# Substitutions in a minibinder against 2-hydroxy-3-oxopropionate reductase

The target is 2-hydroxy-3-oxopropionate reductase from Actinomycetes.

Target sequence: MAEVRPFVAPMCRETFLCGQVPGALLMKLAVNLFLITTVTGLSESFHFAERQGLDTKLFLDVLDAGPMASGVSRMKAPKLLARDFGVQAAALDVLMNNRLVADAARSSGVASPLLDVCHSLFTDTVALGHGGEDMIAVLRAIEACTEALGAAG

Starting binder: SSRRVRRRQDRVLAKLPPRERRRLRYLLRNVRNAMEDDPDDEVDEVVDEVLDIIEDNDDFEEIVEKAYDKLEEKLSDEQMEEFEFYMMFIPG

Co-folded model of the target and the binder:
């Protein structure tokens, strides 16, 4: 149950100290791929619920009551609900890590289709002027996509 | 006050090589994020103790080890988990 924490903490500390220890960096990049896609997916599903006119508080409560709940969703869901873009992990920093993961994937011949979509969304988030906001500001890029659909019709 | 501690942080970090300065600035930001629900004076106390460690030690590895030990002592288990989560997002 607690076995993962001792390995994650040393990995983070070692990466922080050395910066570029190859095995520790690759593990951090793999975890970051999951974190980036998960937060982006949460933000998109929140956007969908909101634009369908659902009770967004109830939607997030439903997620939190079921098997989809995680430390990440519990950290980010309240921010989405409140539109609180105060920085926990800056969108610009996430974009830089997104690029590092994508570069590692390309260099090793590994496909990263979800990450590539996230890369485009975080690029847009920064281009919209929100690089200094929390990574849930990816919501703003998703909202812009919706507005573009309305303008085209 | 929080203004005093932030000015101290700037002075203490300015003495470090650029890479160490950037990484320790990130560490302190992540401490504040993990303590976002705590009173400012309690946050300031923890930040001051980390700044003491930075000033009292010449070696970056020793600074980092002592800072992590201090944070494990001062932060709740939940806050430490959040801090470690935020450390995953440091560039590079």

All structures and binding changes here are computational predictions, and none has been confirmed by measurement.

## Helices 4 and 5 and the C-terminal loop

Step 1 is p.Tyr86Trp, in binder helix 5. The starting design, our first reference, has no reliable placement on the target, so Tyr86 has no known partners. Honestly, the mutant looks like a wash for predicted binding. Trp86 does settle against target Leu35, Met75, Lys76, Gln88 and Ala89, a plausible home for a broad ring, but that brings no advantage here and the reference stays.

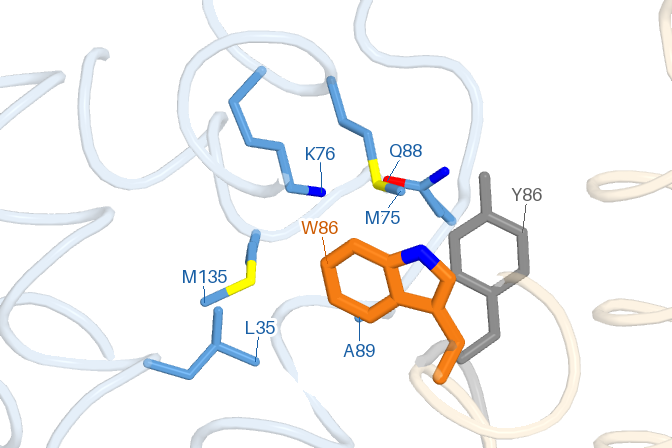
Binder p.Tyr86Trp near target Leu35, Met75, Lys76 and Gln88, with the old side chain gray, the new one orange and target residues blue. Throughout, dashed lines are the polar contacts of just the one model drawn; a bond that most other predictions lack is treated as absent in the text.

For step 2, consider p.Pro91Leu, which replaces a proline with no assignable contacts in the binder's C-terminal loop. Relative to the reference, predicted affinity is lowered. The pose remains uncertain. Proline's backbone restraint may be useful, but no contacts support that idea.

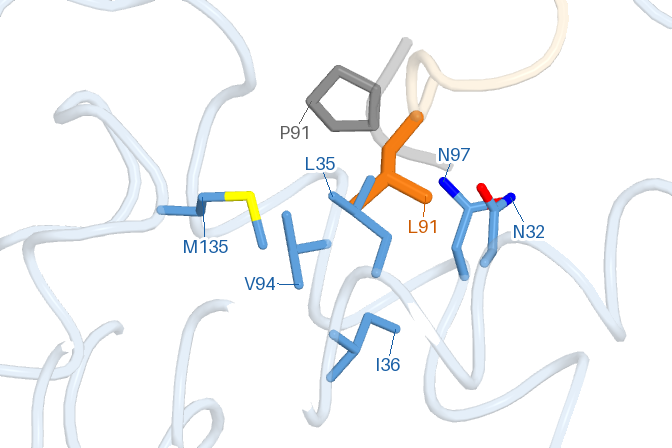
Binder p.Pro91Leu near target Asn32, Leu35 and Asn97, with the old binder overlaid on the new pose.

Step 3, p.Glu61Ile, removes a charge from binder helix 4, again where partners are unknown. From what the model says, it likely diminishes binding. Ile61 gives no dependable pose either, so the cause is unclear.

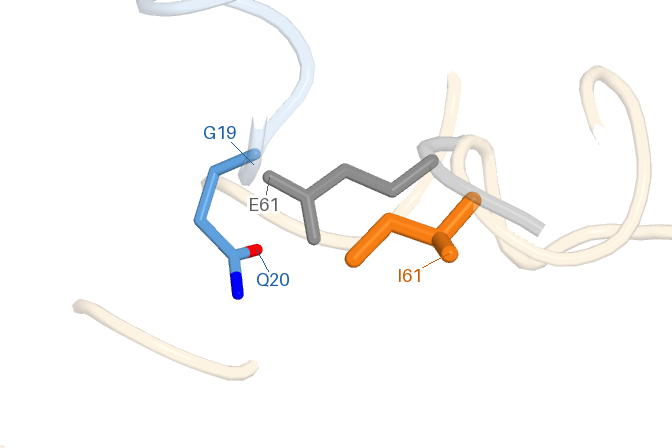
Binder p.Glu61Ile beside target Gly19 and Gln20, with the old binder overlaid.

Step 4 combines p.Glu72Ile in helix 4, p.Asp77Ala and p.Phe89Asp in helix 5, and p.Pro91Glu in the loop. None of the old residues can be placed on the target. The variant is predicted to bind less strongly than the reference. It trades an aromatic ring and a proline for acids, but with docking still unresolved, no single substitution can be blamed.

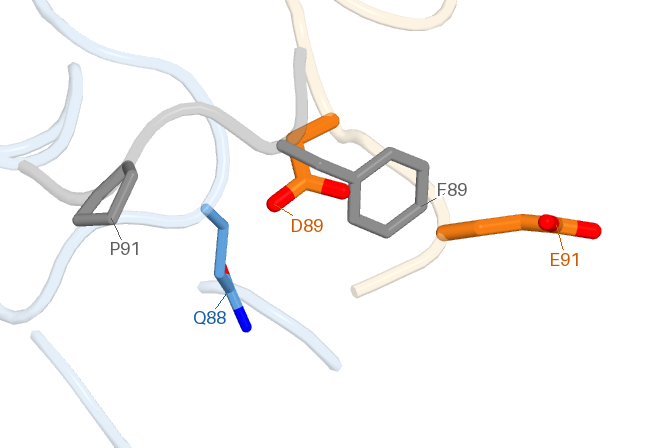
Binder p.Phe89Asp and p.Pro91Glu with target Gln88, the old binder overlaid.

Step 5 pairs p.Tyr68Trp in helix 4 with p.Met87Glu in helix 5, both at sites without established contacts. The variant behaves as a compromised binder in the model. No credible interface emerges to tell us whether the bigger ring or the new charge is responsible.

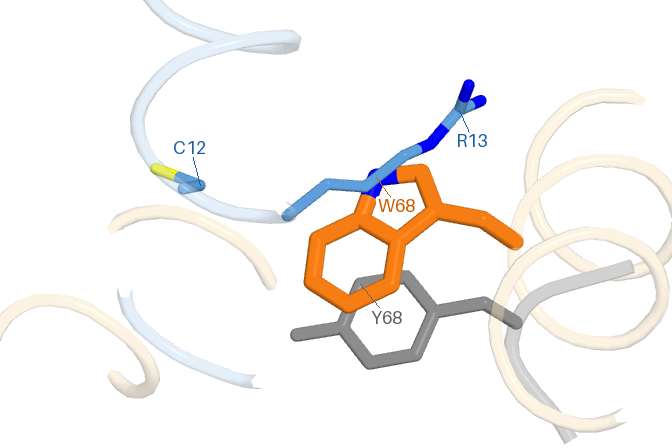
Binder p.Tyr68Trp near target Cys12 and Arg13.

## Helix 2 together with the rest of the binding face

Step 6 brings p.Arg23Phe in helix 2 along with p.Met80Tyr, p.Phe85Arg and p.Phe89Val in helix 5, all without known partners. For this set, predicted binding is lower. The pose stays undefined, so it is only a guess that losing both phenylalanines removes useful nonpolar surface.

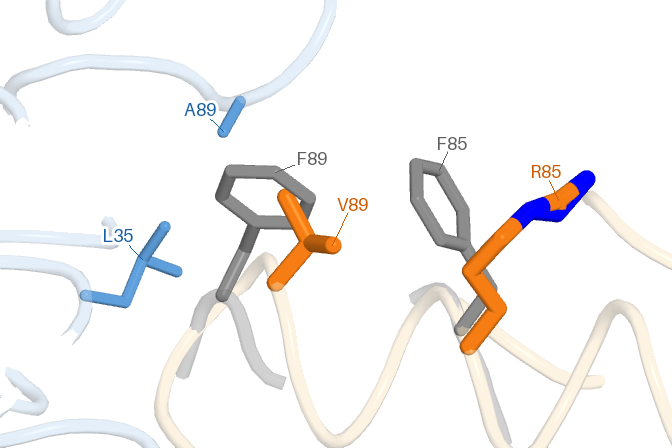
Binder p.Phe89Val and p.Phe85Arg near target Leu35 and Ala89, with the old binder overlaid.

Step 7 is p.Arg29His in helix 2 plus p.Ile90Arg in the loop, neither old residue having a settled position on the target. Honestly, the prediction looks like a step backward. There are no trustworthy contacts to explain it, and the starting design remains the reference.

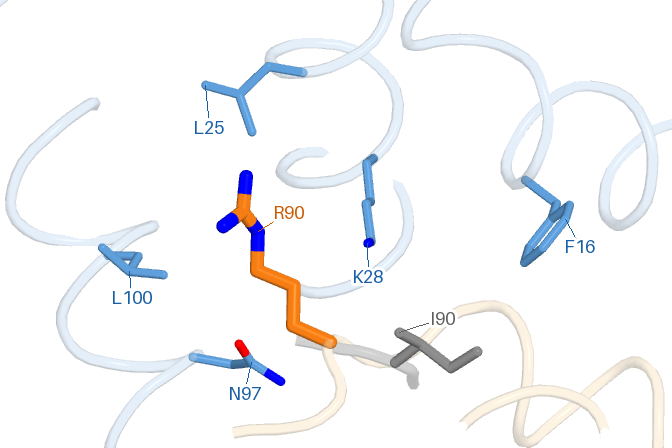
Binder p.Ile90Arg near target Phe16, Leu25, Lys28 and Asn97.

In step 8, consider p.Arg23Ile, p.Phe60Leu, p.Tyr68Phe and p.Tyr86Trp together, spanning helices 2, 4 and 5 of that still unplaced binder. Predicted affinity is raised, and this becomes the reference.

Now there is a pose to read. Binder Ile23 lies against target Phe16, and binder Phe68 against target Cys12, Arg13 and Phe16. Trp86 meets target Leu35, Met75, Lys76 and Ala89, while Leu60 has no consistent partner. Shedding a charge and a hydroxyl plausibly suits the nonpolar surface around target Phe16. Since Trp86 alone was neutral, something among the other substitutions seems necessary, though we cannot say which.

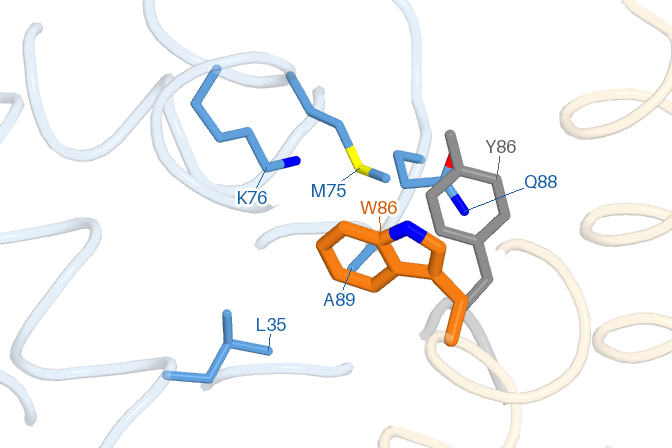
Binder p.Tyr86Trp among target Leu35, Met75, Lys76, Gln88 and Ala89.

## The binder's C-terminus

Step 9 is p.Gly92Leu, at the terminal residue, whose backbone hydrogen-bonds to target Asn97. The model suggests that it enhances binding, so it is carried forward.

Leu92 rests on target Met11 and Lys28, and the pose shifts. Binder Arg22 reaches target Met96, binder Glu65 reaches target Ala9, and the backbone of binder Met88 bonds to target Lys28. Binder Glu61 and Val64 leave target Leu17, and binder Phe68 leaves target Cys12. Leucine probably anchors the tail against methionine and the aliphatic stem of lysine, though the rearrangement may contribute too.

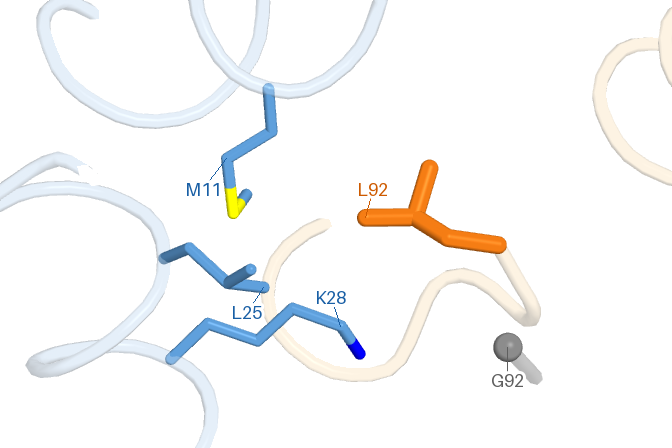
Binder p.Gly92Leu near target Met11, Leu25 and Lys28, with the old binder overlaid.

## Helix 2 and the target loop around Gln88

Step 10 makes p.Glu20Gln and p.Asn30Gln. Binder Glu20 has no persistent contact, and Asn30 only grazes target Gln88. This variant is predicted to bind more strongly than the reference and replaces it. Gln30 hydrogen-bonds to the backbone of target Gln88, probably because its extra methylene brings the amide within reach. Gln20 still has no steady partner, but removing its charge could matter, so the credit cannot be divided.

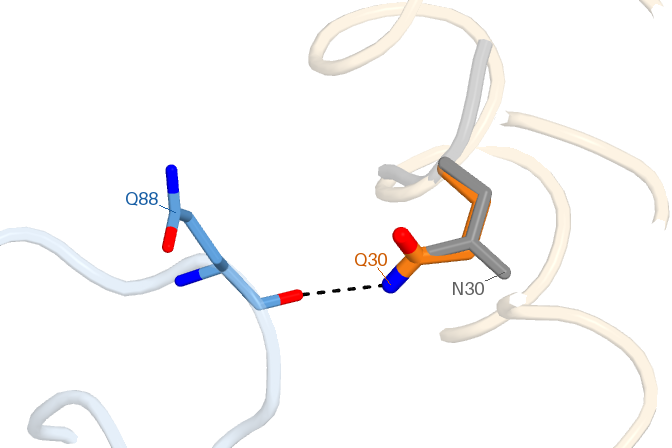
Binder p.Asn30Gln beside target Gln88.

Step 11 is p.Asn33Ala. Binder Asn33 leans on target Gln88 and hydrogen-bonds to its backbone. The variant behaves as an improved binder in the prediction and becomes the reference.

Ala33 hardly reaches that residue, but binder Gln30 gains a further hydrogen bond to it, and binder Tyr26 now meets target Ala89. The smaller side chain may let its neighbors fit better, and alanine also favors a helix more than asparagine does. A hydrogen bond can evidently be worth giving up.

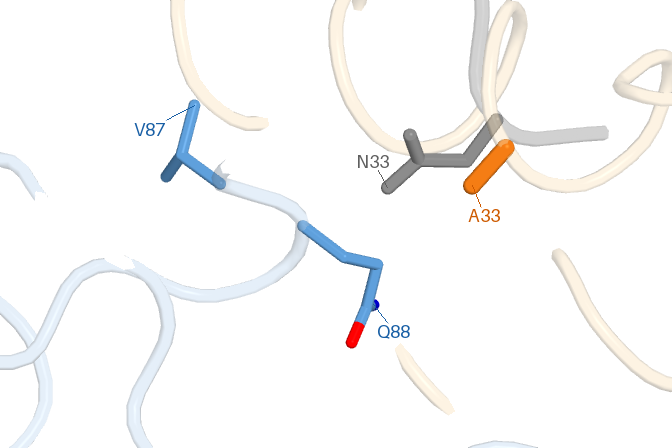
Binder p.Asn33Ala near target Val87 and Gln88.

## Helix 5 and the target surface around Leu35

Step 12 combines p.Phe89Ser and p.Pro91Arg. Binder Phe89 nestles among target Asn32, Leu35, Ile36, Ala89, Val94, Asn97 and Met135, with its backbone bonded to Asn97. Binder Pro91 sits on target Asp93. For this pair, predicted binding is far lower. The binder no longer docks convincingly. Serine could hardly fill that largely hydrophobic pocket, although losing the proline may also count.

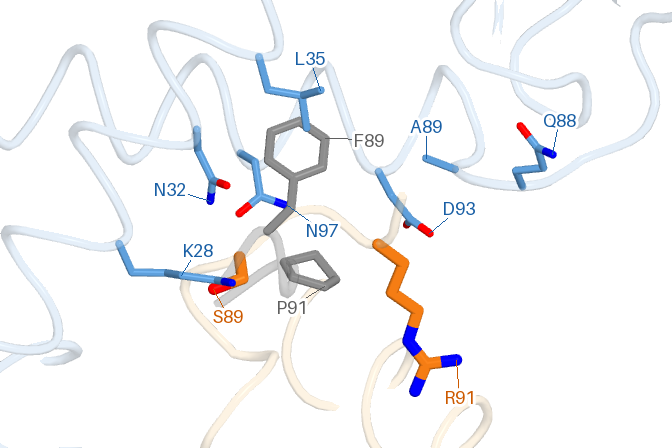
Binder p.Phe89Ser and p.Pro91Arg near target Asn32, Leu35, Asp93 and Asn97.

Step 13 is p.Trp86Ser. The ring of binder Trp86 spans target Leu35, Val72, Met75, Lys76, Gln88, Ala89 and Met135. Honestly, the mutant looks like a big step backward in predicted binding.

Ser86 only brushes target Gln88, and the binder moves. Its Ile23 and Leu60 find target Phe16, and its Glu81 finds target Met75, but helix 2 loses contacts with target Met96, Ala89 and Val87. This substitution stands alone, so the inference that position 86 needs bulk is fairly direct. Tyrosine and tryptophan tied in step 1, so it need not be tryptophan specifically.

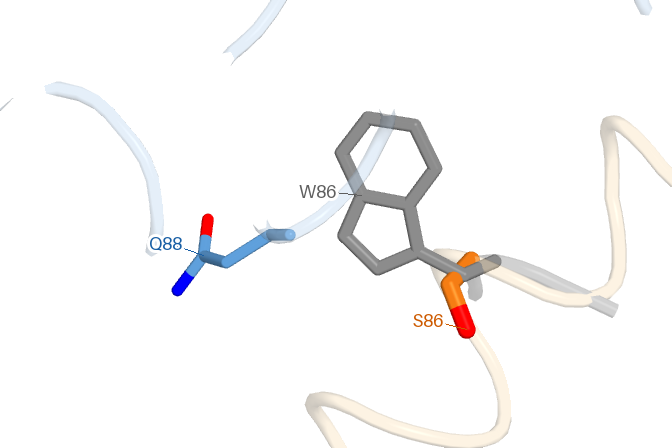
Binder p.Trp86Ser near target Gln88, with the old binder overlaid.

For step 14, consider p.Arg19Glu with p.Phe89Thr. Binder Arg19 lies against target Thr15, and Phe89 occupies the pocket described above. Relative to the reference, computed affinity is lowered.

Glu19 has no stable partner, and Thr89 keeps the backbone bond to target Asn97 without the ring's packing. The pose shifts, giving binder Asp69 and Glu72 salt bridges to target Arg13, while binder Arg22, Tyr26 and Leu60 lose contacts. The new ion pairs apparently do not compensate, but either substitution could carry the cost.

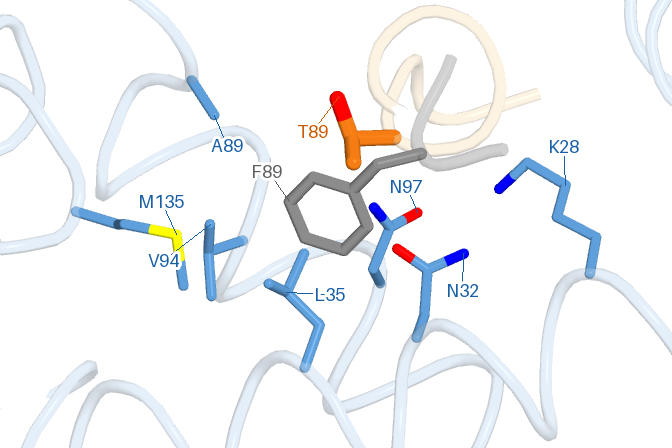
Binder p.Phe89Thr among target Asn32, Leu35, Val94, Asn97 and Met135.

## Helix 2 at target Ala89

Step 15, p.Tyr26Phe, takes the hydroxyl off a binder ring that rests on target Ala89. From what the model says, it likely enhances binding, and it becomes the reference. Phe26 keeps the same partner, so the contacts do not explain the gain. Perhaps the hydroxyl was partly buried without a hydrogen bond to repay the loss of water.

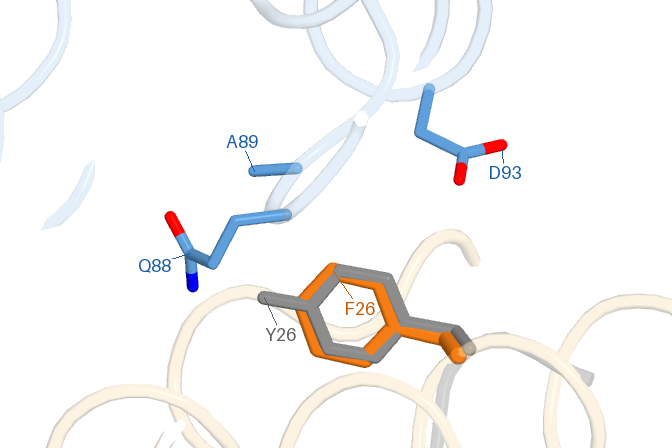
Binder p.Tyr26Phe near target Gln88, Ala89 and Asp93.

## Helix 4 and the target's N-terminal region

Step 16 is p.Glu72Leu, at a binder residue with no lasting target contact. The variant is predicted to bind much less strongly than the reference. Leu72 just skims target Arg13, and the pose shifts, pulling binder Leu60 off target Cys12 and binder Glu61 and Val64 off target Ala9. The acid may help orient helix 4 through longer-range attraction to target Arg13, but its direct contacts do not account for so large a loss.

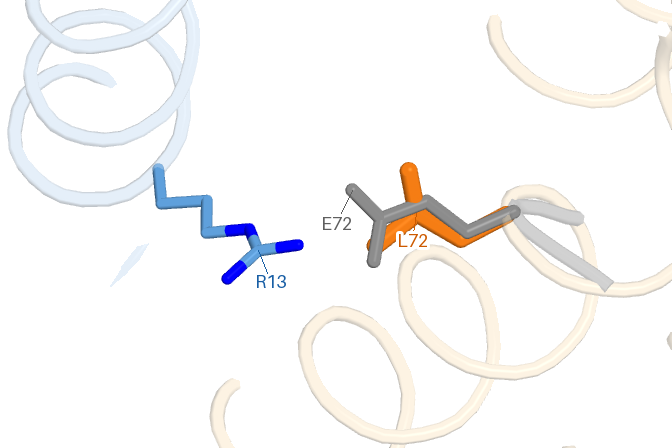
Binder p.Glu72Leu near target Arg13, with the old binder overlaid.

Step 17, p.Leu60Ala, trims a binder side chain that lies on target Cys12. In the model, the variant behaves as a badly compromised binder. Ala60 and binder Ile23 touch target Phe16, and binder Arg29 and Ala33 meet target Gln88. However, binder Phe85 loses target Val31 and Leu35, and binder Trp86 loses target Met135. Leucine's bulk may keep the binder seated so that helix 5 packs properly.

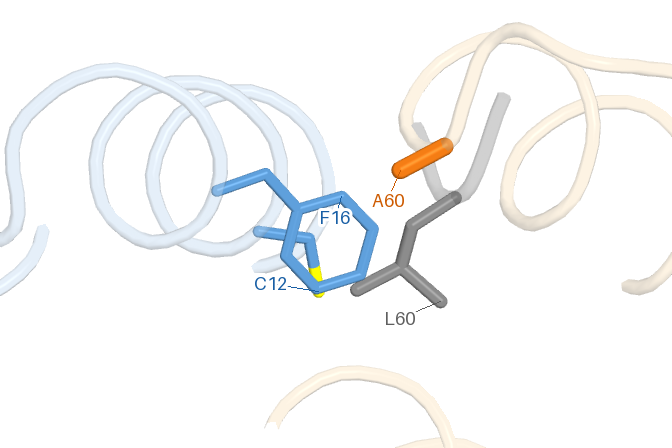
Binder p.Leu60Ala near target Cys12 and Phe16.

Step 18 pairs p.Phe68Ile with p.Pro91Thr. Binder Phe68 touches target Val8, and binder Pro91 touches target Asp93. For this variant, predicted binding is far lower, so the reference stays.

Ile68 holds no steady contact, and Thr91 meets target Met96 instead. Binder Arg29 loses its salt bridge to target Asp93, while binder Arg22 and Val64 leave target Met96 and Ala9. Shorter reach at 68 and a looser loop at 91 are both plausible causes.

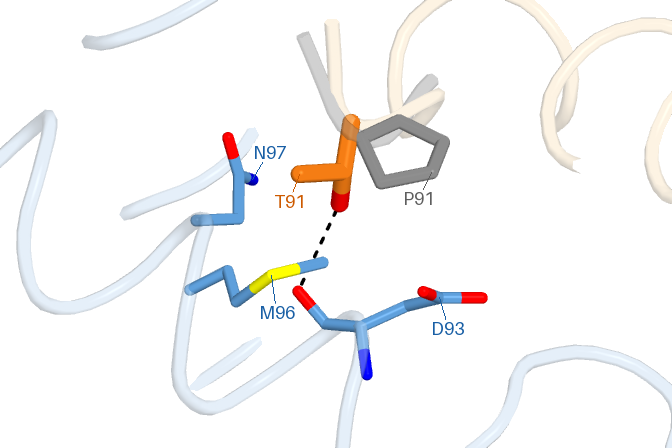
Binder p.Pro91Thr near target Asp93, Met96 and Asn97.

## The whole interface

The best design is the reference from step 15, which accumulates the substitutions of steps 8, 9, 10, 11 and 15. It is predicted to bind far better than the start, with a confidently modelled interface.

Final binder: SSRRVRRRQDRVLAKLPPRQRRILRFLLRQVRAAMEDDPDDEVDEVVDEVLDIIEDNDDLEEIVEKAFDKLEEKLSDEQMEEFEFWMMFIPL

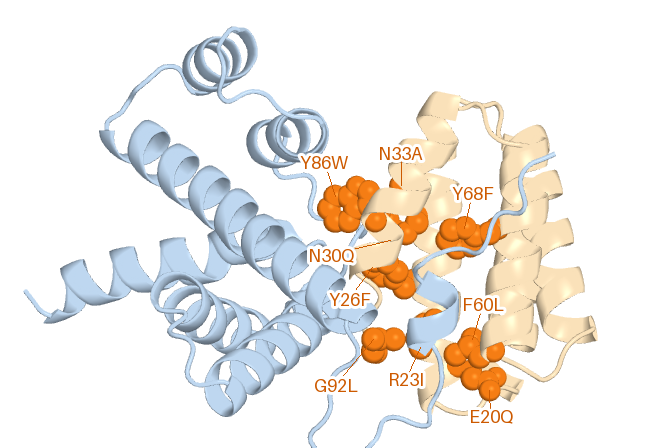
The final complex, with the target pale blue, the binder pale orange and side chains that differ from the start as orange spheres.

The predictions favor a hydrophobic core on binder helix 5. Position 86 wants a large ring against target Leu35, Met75 and Lys76, and Phe89 fills the pocket by target Ile36, Val94 and Met135. Binder Phe85 and Met88 cover target Val31. In the tail, the models favor Pro91 and a leucine at 92 against target Met11 and Lys28.

On binder helix 2, they favor phenylalanine at 26, a glutamine at 30 that can bond to target Gln88, and a small residue at 33, with Arg29 pairing with target Asp93. On helix 4, they favor Leu60 and Phe68 against target Cys12 and Val8, while retaining the acids at 61, which pairs with target Arg13, and at 72.

Avoid serine at 86, alanine at 60 and leucine at 72, each of which causes a large predicted loss alone. Every variant replacing Phe89 or Pro91 also fares worse in the models, although Phe89 is never changed by itself.